# Mutational analysis of a minibinder against GDP-mannose pyrophosphatase

The target is GDP-mannose pyrophosphatase from Arcobacteraceae.

Target sequence: MLKIVYENNWFSVAKEENWHYLIEKNSNNGAVVLILEENKNFILIKNYRKAIDKITIELPRGYGEINENSLEAAIREAYEETGYKINKTNIYKLGSINPNSAILSSTIDIFFAKVSAKDRIKKSDSEVIEIVKIDKNDINQFVINGVIKDSFTLSALYLYNLKYRN

Starting binder sequence: MSEELKKLKERVAQNLTERILEAKEDNPYNQVYISLLAIVFKLAPNDEEKLREFVEEAKNASDEEMAEILKKFS

Structure prediction before any mutation:
């Protein structure tokens, strides 16, 4: 029998016999988006992750809002976190992942999007978006050498390589 | 690769990584740091002589000197 043993605004901790796992609130329709600018640079962000106390280099991602599908979430999260407006005709689903099926209930969709430099909309001076542009031909070395370790990012790069590279 | 070269390469790569993580987006040297880091990763398995030359020049380089190193090794 399922019991909720802890709950906050972001997740519940469920216990079912000897198993414990998190039910992430609003985690359905979440998305990760791999953005390629001018067929040259992947667009990543710098993000501080409290759980590991480190700044990571990772892809934009987030959960869907109420009544938002994962494609809409991908487009919104890309704009919010990088400033790039993605046209619906230039974004493609690569697949889905279970980020940690041992303890997380979520399934996250992975998208690939093509943009031009002009698609980036600068916000007011009070809103700073910190991005990292990495040449598509160099990014595997950043993974191999441990500069990029984010699992969503690695998953997206792998699926991209399967469909578009070799 | 000698242990001395390996340690120097790791120090240079770590320094560049830290600069990438600390720099704000408007830092004019952001792409210089990223490009230099890509070069060290490319040279390490393929050309020890060029790797040594690169890391010896980069280990104490200023931002301006890093930009010149990038031109030299591009």
């Amino acid at each position: 029998m399922l019991k909720i043993v802890y709950e906050n605004n972001w997740f519940s901790v469920a216990k079912e016999e000897n198993w414990h796992y998190l039910i992430e609130k609003n985690s359905n329709n979440g998305a990760v988006v791999l953005i390629l600018e001018e067929n040259k640079n992947f667009i990543l962000i710098k993000n501080y992750r409290k759980a590991i106390d480190k700044i990571t280099i990772e892809l934009p991602r987030g959960y869907g809002e109420i009544n938002e599908n994962s494609l809409e979430a991908a487009i919104r999260e890309a704009y919010e976190e990088t400033g790039y407006k993605i046209n619906k005709t230039n974004i493609y689903k690569l697949g889905s992942i279970n980020p940690n099926s041992a303890i997380l209930s979520s399934t996250i969709d992975i998208f690939f999007a093509k943009v031009s430099a002009k698609d980036r909309i600068k916000k007011s001076d009070s809103e700073v978006i910190e991005i990292v542009k990495i040449d598509k031909n160099d990014i595997n070395q950043f993974v191999i050498n441990g500069v990029i370790k984010d699992s969503f990012t690695l998953s997206a790069l792998y699926l991209y390589n399967l469909k578009y590279r070799n | 690769m000698s242990e001395e070269l390996k340690k120097l390469k790791e120090r240079v790569a770590q320094n560049l990584t830290e600069r990438i993580l600390e720099a704000k987006e408007d830092n004019p040297y952001n792409q210089v740091y990223i490009s230099l880091l890509a070069i060290v990763f490319k040279l390490a398995p393929n050309d020890e002589e060029k790797l040594r030359e690169f890391v010896e020049e980069a280990k104490n380089a200023s931002d301006e000197e890093m930009a010149e190193i990038l031109k030299k090794f591009s």

All structures and binding effects described here are computational predictions, not experimental measurements.

## The helical contacts

In trial 1, F41H makes the predicted interaction much weaker relative to the reference, the best design so far and here the starting binder. In helix 2, F41 rests against target Q141, F142, N145 and V147. Histidine hydrogen-bonds to N145 but gives up F142 and V147, suggesting that a polar bond compensates poorly for hydrophobic packing.

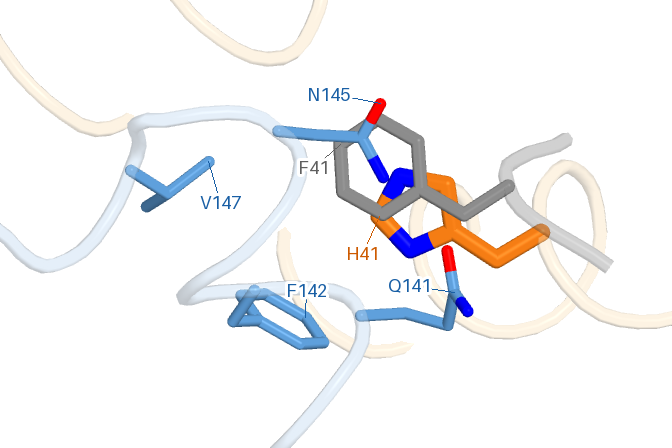
F41H beside target Q141, F142, N145 and V147, with the old side chain gray, the new one orange and target residues blue. Throughout, dashed lines are the polar contacts of just the one model drawn; the discussion ignores those that don't recur across predictions.

In trial 2, Q31R is highly unfavorable for predicted binding. The helix 2 glutamine hydrogen-bonds to the backbone of target K133, whereas arginine only grazes target E130 and I131 in a shifted pose. The longer side chain probably cannot reproduce that bond's geometry.

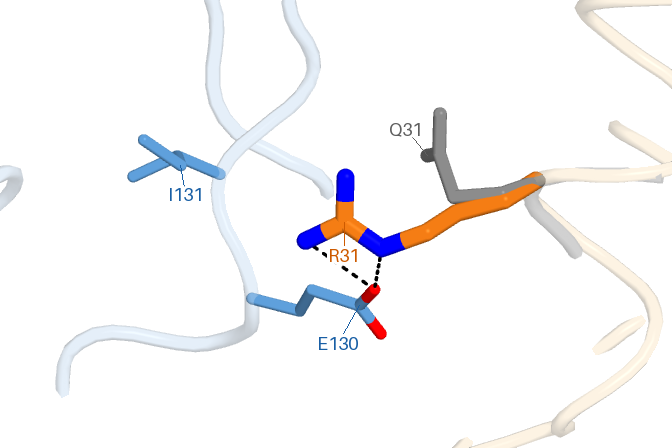
Q31R near target E130 and I131, with the old binder superposed on the new pose.

As for I20V in trial 3, the binder is expected to bind worse. This helix 1 position keeps its backbone hydrogen bond to target K46, so the contacts do not explain the cost of the smaller side chain.

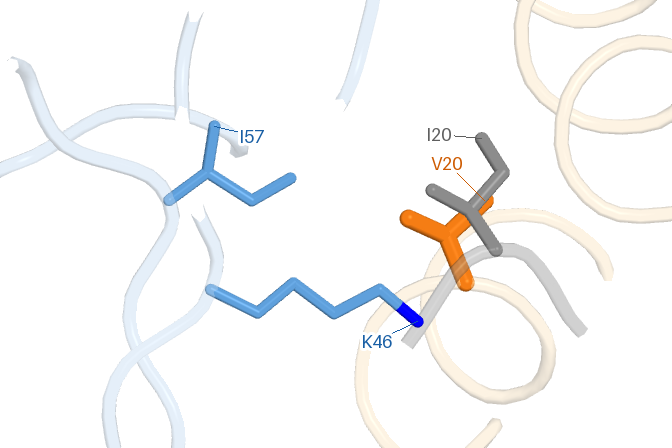
I20V with target K46 and I57.

Trial 4 combines E25K, I34L, L37Y and A38R, which severely compromise predicted affinity. In the reference, loop residue E25 forms a salt bridge with target R120, while binder I34, L37 and A38 surround target F142. The mutant cannot be placed reliably, so charge repulsion and crowding remain conjectures.

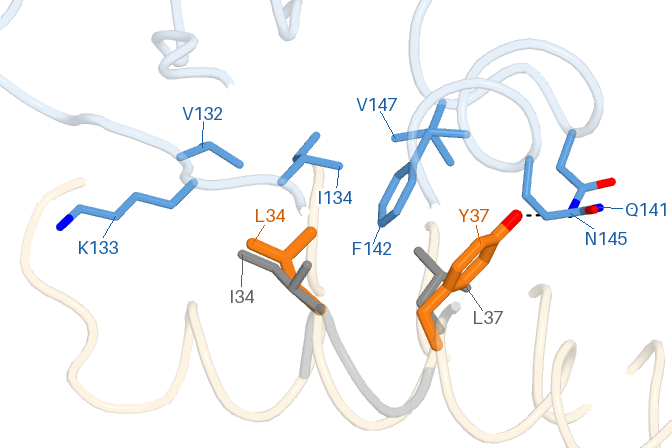
L37Y and I34L with target V132, F142 and neighboring residues.

## The loop and the adjoining helix 2

In trial 5, the binder carrying D26E shows a gain in predicted affinity over the reference. The loop aspartate has no stable partner, but the longer glutamate reaches target E130. Binder K24 also settles against target I55, and binder N30 hydrogen-bonds to target K46. These additions may outweigh the repulsion between the carboxylates. D26E is carried forward.

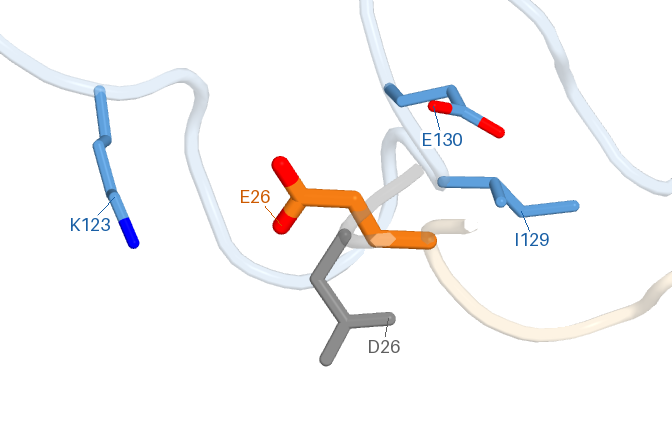
D26E near target K123, I129 and E130, with the old binder superposed on the new pose.

Carrying N30Y, Q31S, A38I and F41W in trial 6, the binder forms a modelled interaction far weaker than that of the reference. Tyrosine trades the bond to target K46 for packing against target V132, serine loses the bond to target K133, and the loop's contacts with target I55 and E130 recede. Binder I38 and W41 keep their predecessors' partners. Lost polar contacts may matter, but no mutation is isolated.

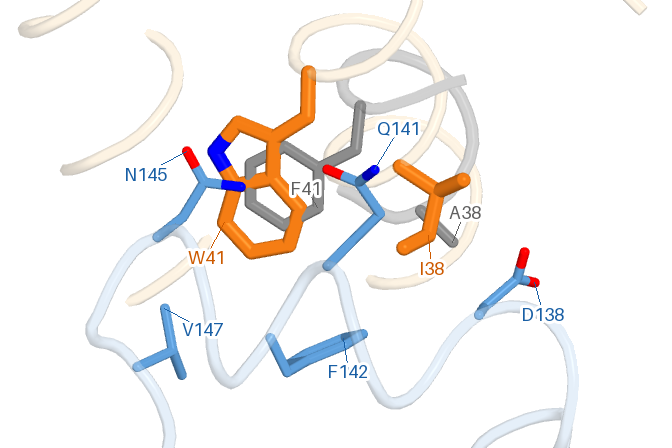
F41W and A38I against target D138, Q141, F142, N145 and V147.

In trial 7, S35R makes the predicted interaction neither stronger nor weaker. Neither residue engages the target steadily from this helix 2 position, and the reference keeps serine.

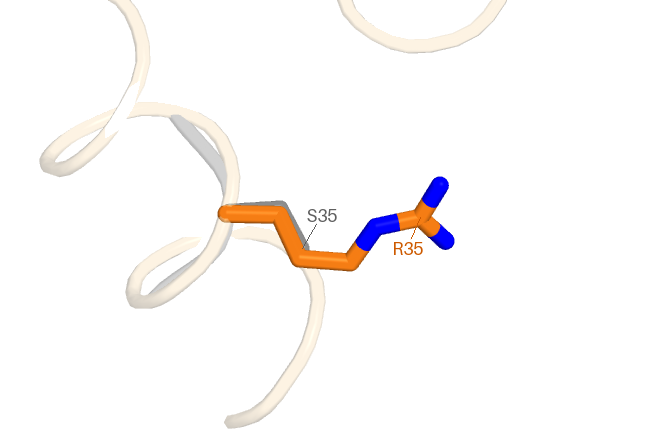
S35R, with no target residue near enough to be drawn.

In trial 8, the combination of E22Y, N30M, I34T and S35R is favorable for predicted binding. Tyrosine lies against target I55, which glutamate only brushed. Methionine gives up the hydrogen bond to target K46, and threonine loosens the packing with target V132 and F142. The pose shifts, and binder R35 now forms a salt bridge with target D138, despite the like charge of target K40 nearby, while binder E25 regains target R120.

Since S35R alone is neutral, any benefit from the arginine presumably depends on its new setting. All four mutations enter the reference.

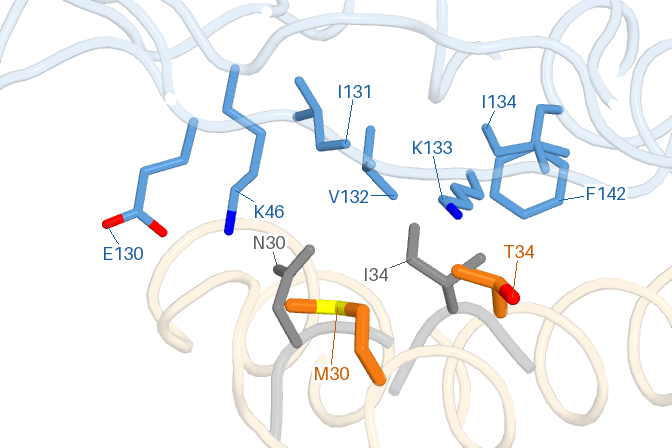
I34T and N30M with target K46, E130 to I134, and F142.

## The two helices and their flanks

As for K9Y in trial 9, the binder is predicted to bind better. The helix 1 lysine has no lasting contact and tyrosine merely skims target N145, too little to explain the gain convincingly. K9Y is retained.

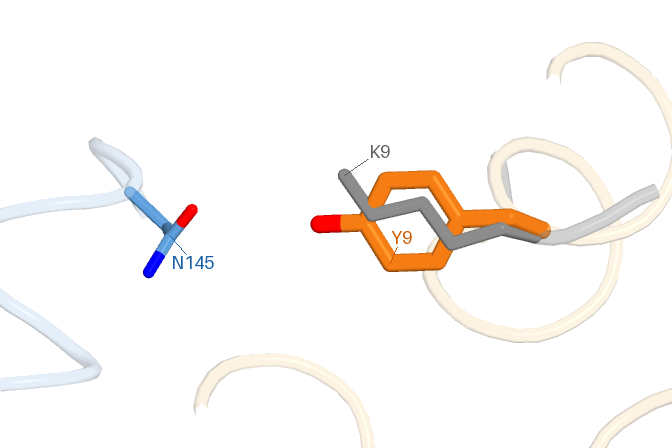
K9Y beside target N145.

In trial 10, the R35N mutation sharply compromises predicted affinity. Short, neutral asparagine cannot maintain the salt bridge to target D138, and the binder's loop also loses contacts with target K123 and E130. This single change supports the inference that arginine's reach and charge matter in the present pose.

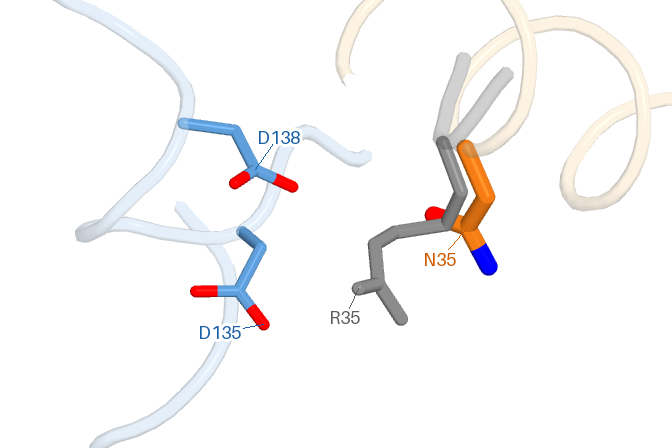
R35N with target D135 and D138.

In trial 11, the binder carrying L21F shows essentially no change in computed affinity. Leucine already covers target I55 and I57. Phenylalanine extends to target T56 and V147 and adds a backbone hydrogen bond to target K46, yet leucine apparently suffices for this hydrophobic patch. The reference keeps L21.

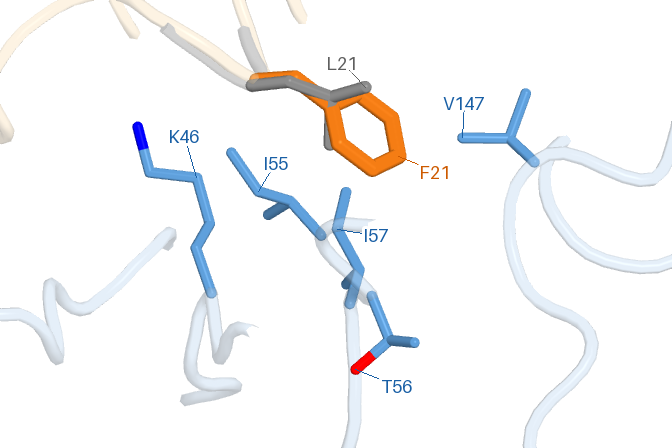
L21F among target K46, I55, T56, I57 and V147.

Carrying Y9R, I20Y, L21I and F41Y in trial 12, the binder forms a much weaker predicted interaction than the reference. Position 9 stays marginal, and Y20 reaches target I57, but I21 loses that same residue. Binder Y41 leaves target Q141, and binder Y22 leaves target I55. Disturbed packing on both helices is a plausible cause, although the individual effects cannot be separated.

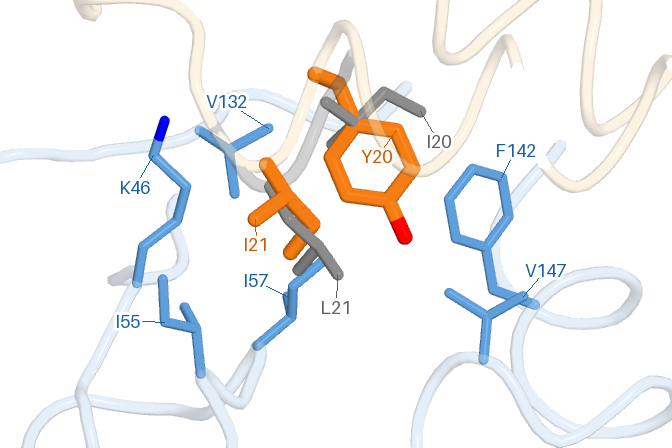
I20Y and L21I with target K46, I55, I57, V132, F142 and V147.

In trial 13, A13S, E26D, T34I and L43A together make the modelled interaction weaker. Binder positions 13 and 43 have no steady contact before or after, and I34 restores packing with target F142. Shortening E26 removes its salt bridge to target K123, a possible cause that agrees with the preference for glutamate in trial 5.

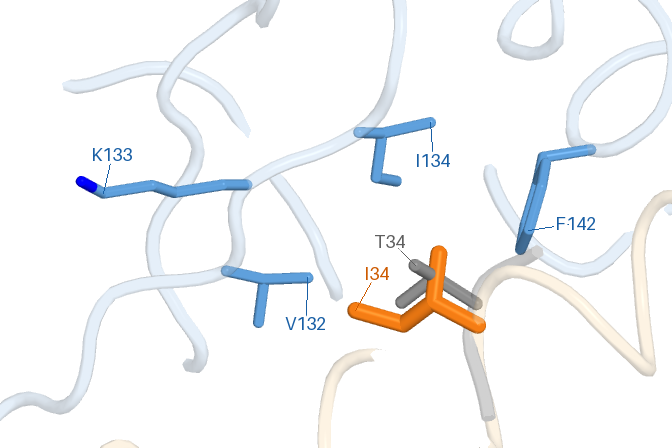
T34I beside target V132, K133, I134 and F142.

In trial 14, A38R is strongly unfavorable for predicted binding. Alanine sits against target D138. Arginine adds a salt bridge to it and touches target Q141, but binder K42 loses its own bridge to D138. With binder R35 also close, a further bulky cation probably competes for an acid that is already paired.

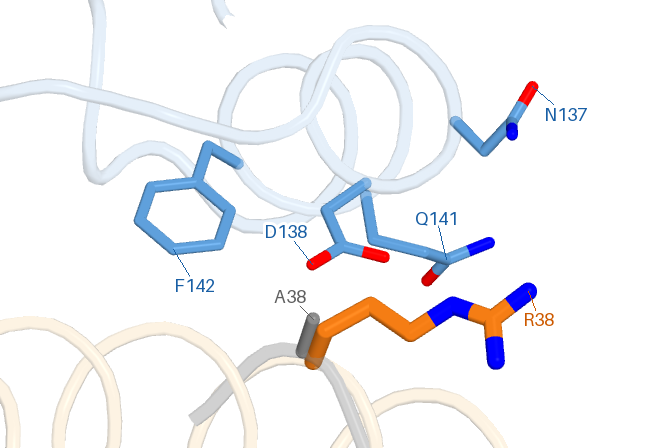
A38R with target N137, D138, Q141 and F142.

As for M30V in trial 15, the binder is expected to bind about as well as before. A faint contact with target K46 gives way to a faint one with target V132, suggesting that neither side chain contributes much. Methionine stays.

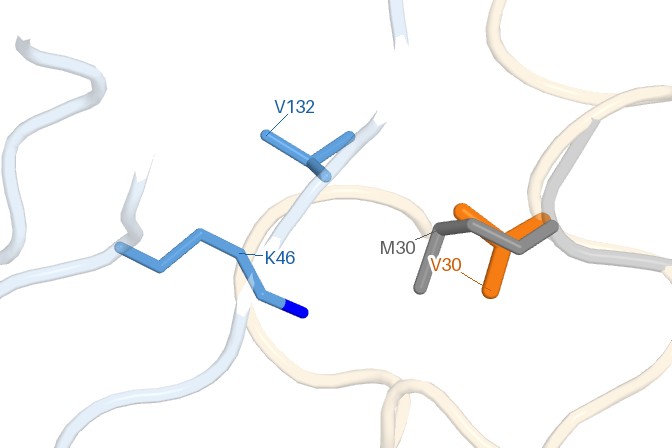
M30V near target K46 and V132.

In trial 16, the L21A, K24E, R35S and F41R mutations greatly compromise predicted affinity. Alanine loses target I55, while E24 and S35 forfeit salt bridges to target E130 and D138, respectively. In a shifted pose, R41 leaves the patch around target V147 to pair with D138. That new bridge seems unable to offset such widespread losses.

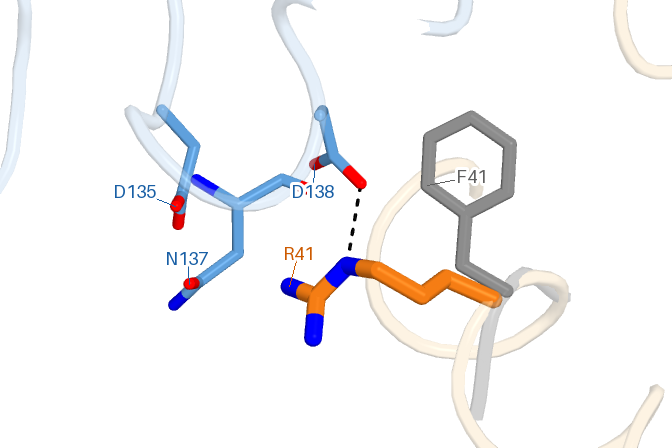
F41R near target D135, N137 and D138, with the old binder superposed on the new pose.

In trial 17, the binder carrying M30Q, T34V, F41A and P45E shows a large loss of predicted affinity. Q30 and E45 make only glancing contacts, and V34 gains packing with target I134 and F142. Alanine at 41 loses target N145 and V147, and the loop sheds contacts with target K123 and E130. Removal of the phenyl ring is a likely contributor given trial 1, though it is not isolated here.

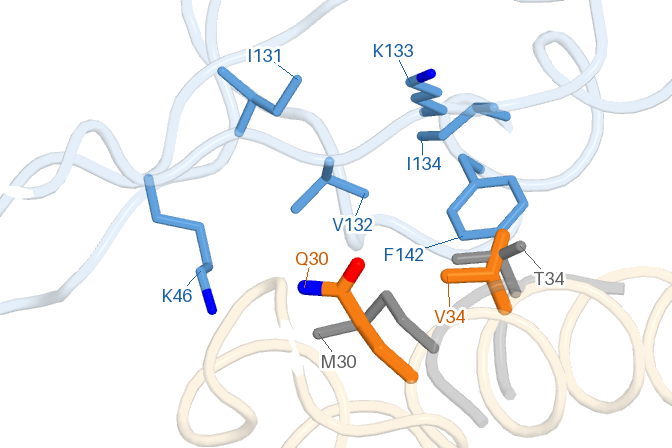
T34V and M30Q with target K46, I131 to I134, and F142.

## The interface as a whole

The best design is the reference established in trial 9. It carries K9Y, E22Y, D26E, N30M, I34T and S35R, has a confidently modelled interface, and is predicted to bind far better than the starting binder.

Final binder sequence: MSEELKKLYERVAQNLTERILYAKEENPYMQVYTRLLAIVFKLAPNDEEKLREFVEEAKNASDEEMAEILKKFS

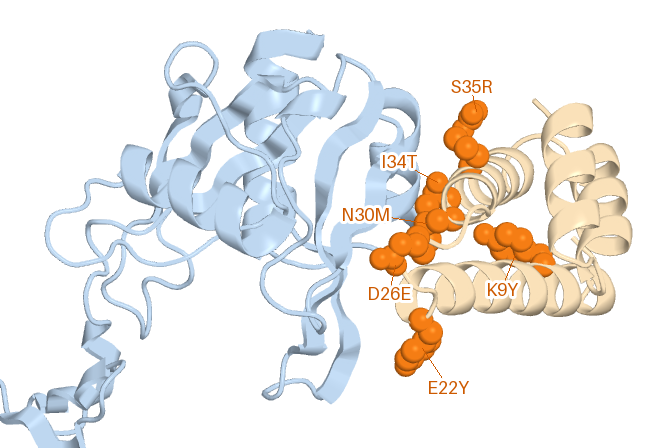
The final complex, with the target pale blue, the binder pale orange and side chains that differ from the start as orange spheres.

On helix 1, the predictions favor hydrophobic cover for target I55 and I57, with leucine or phenylalanine at binder position 21. Y22 adds to this packing, though its effect is never isolated. Isoleucine is preferred to valine at 20, and tyrosine to lysine at 9, for reasons the contacts leave unclear. The backbones of binder I20 and A23 hold target K46. In the loop, the favored side chains are long and charged, with binder K24, E25 and E26 pairing with target E130, R120 and K123, respectively.

On helix 2, the predictions favor R35 and K42 around target D138, a small alanine between them at 38, L37 against target F142, and phenylalanine at 41 against target Q141, N145 and V147. Position 30 accepts methionine or valine. They disfavor arginine at 31 or 38, shorter residues at 26 or at a salt-bridged 35, and replacement of F41, although only histidine is tested alone there. An added hydrogen bond or salt bridge is not expected to help when it displaces the packing or charge pairing already in place.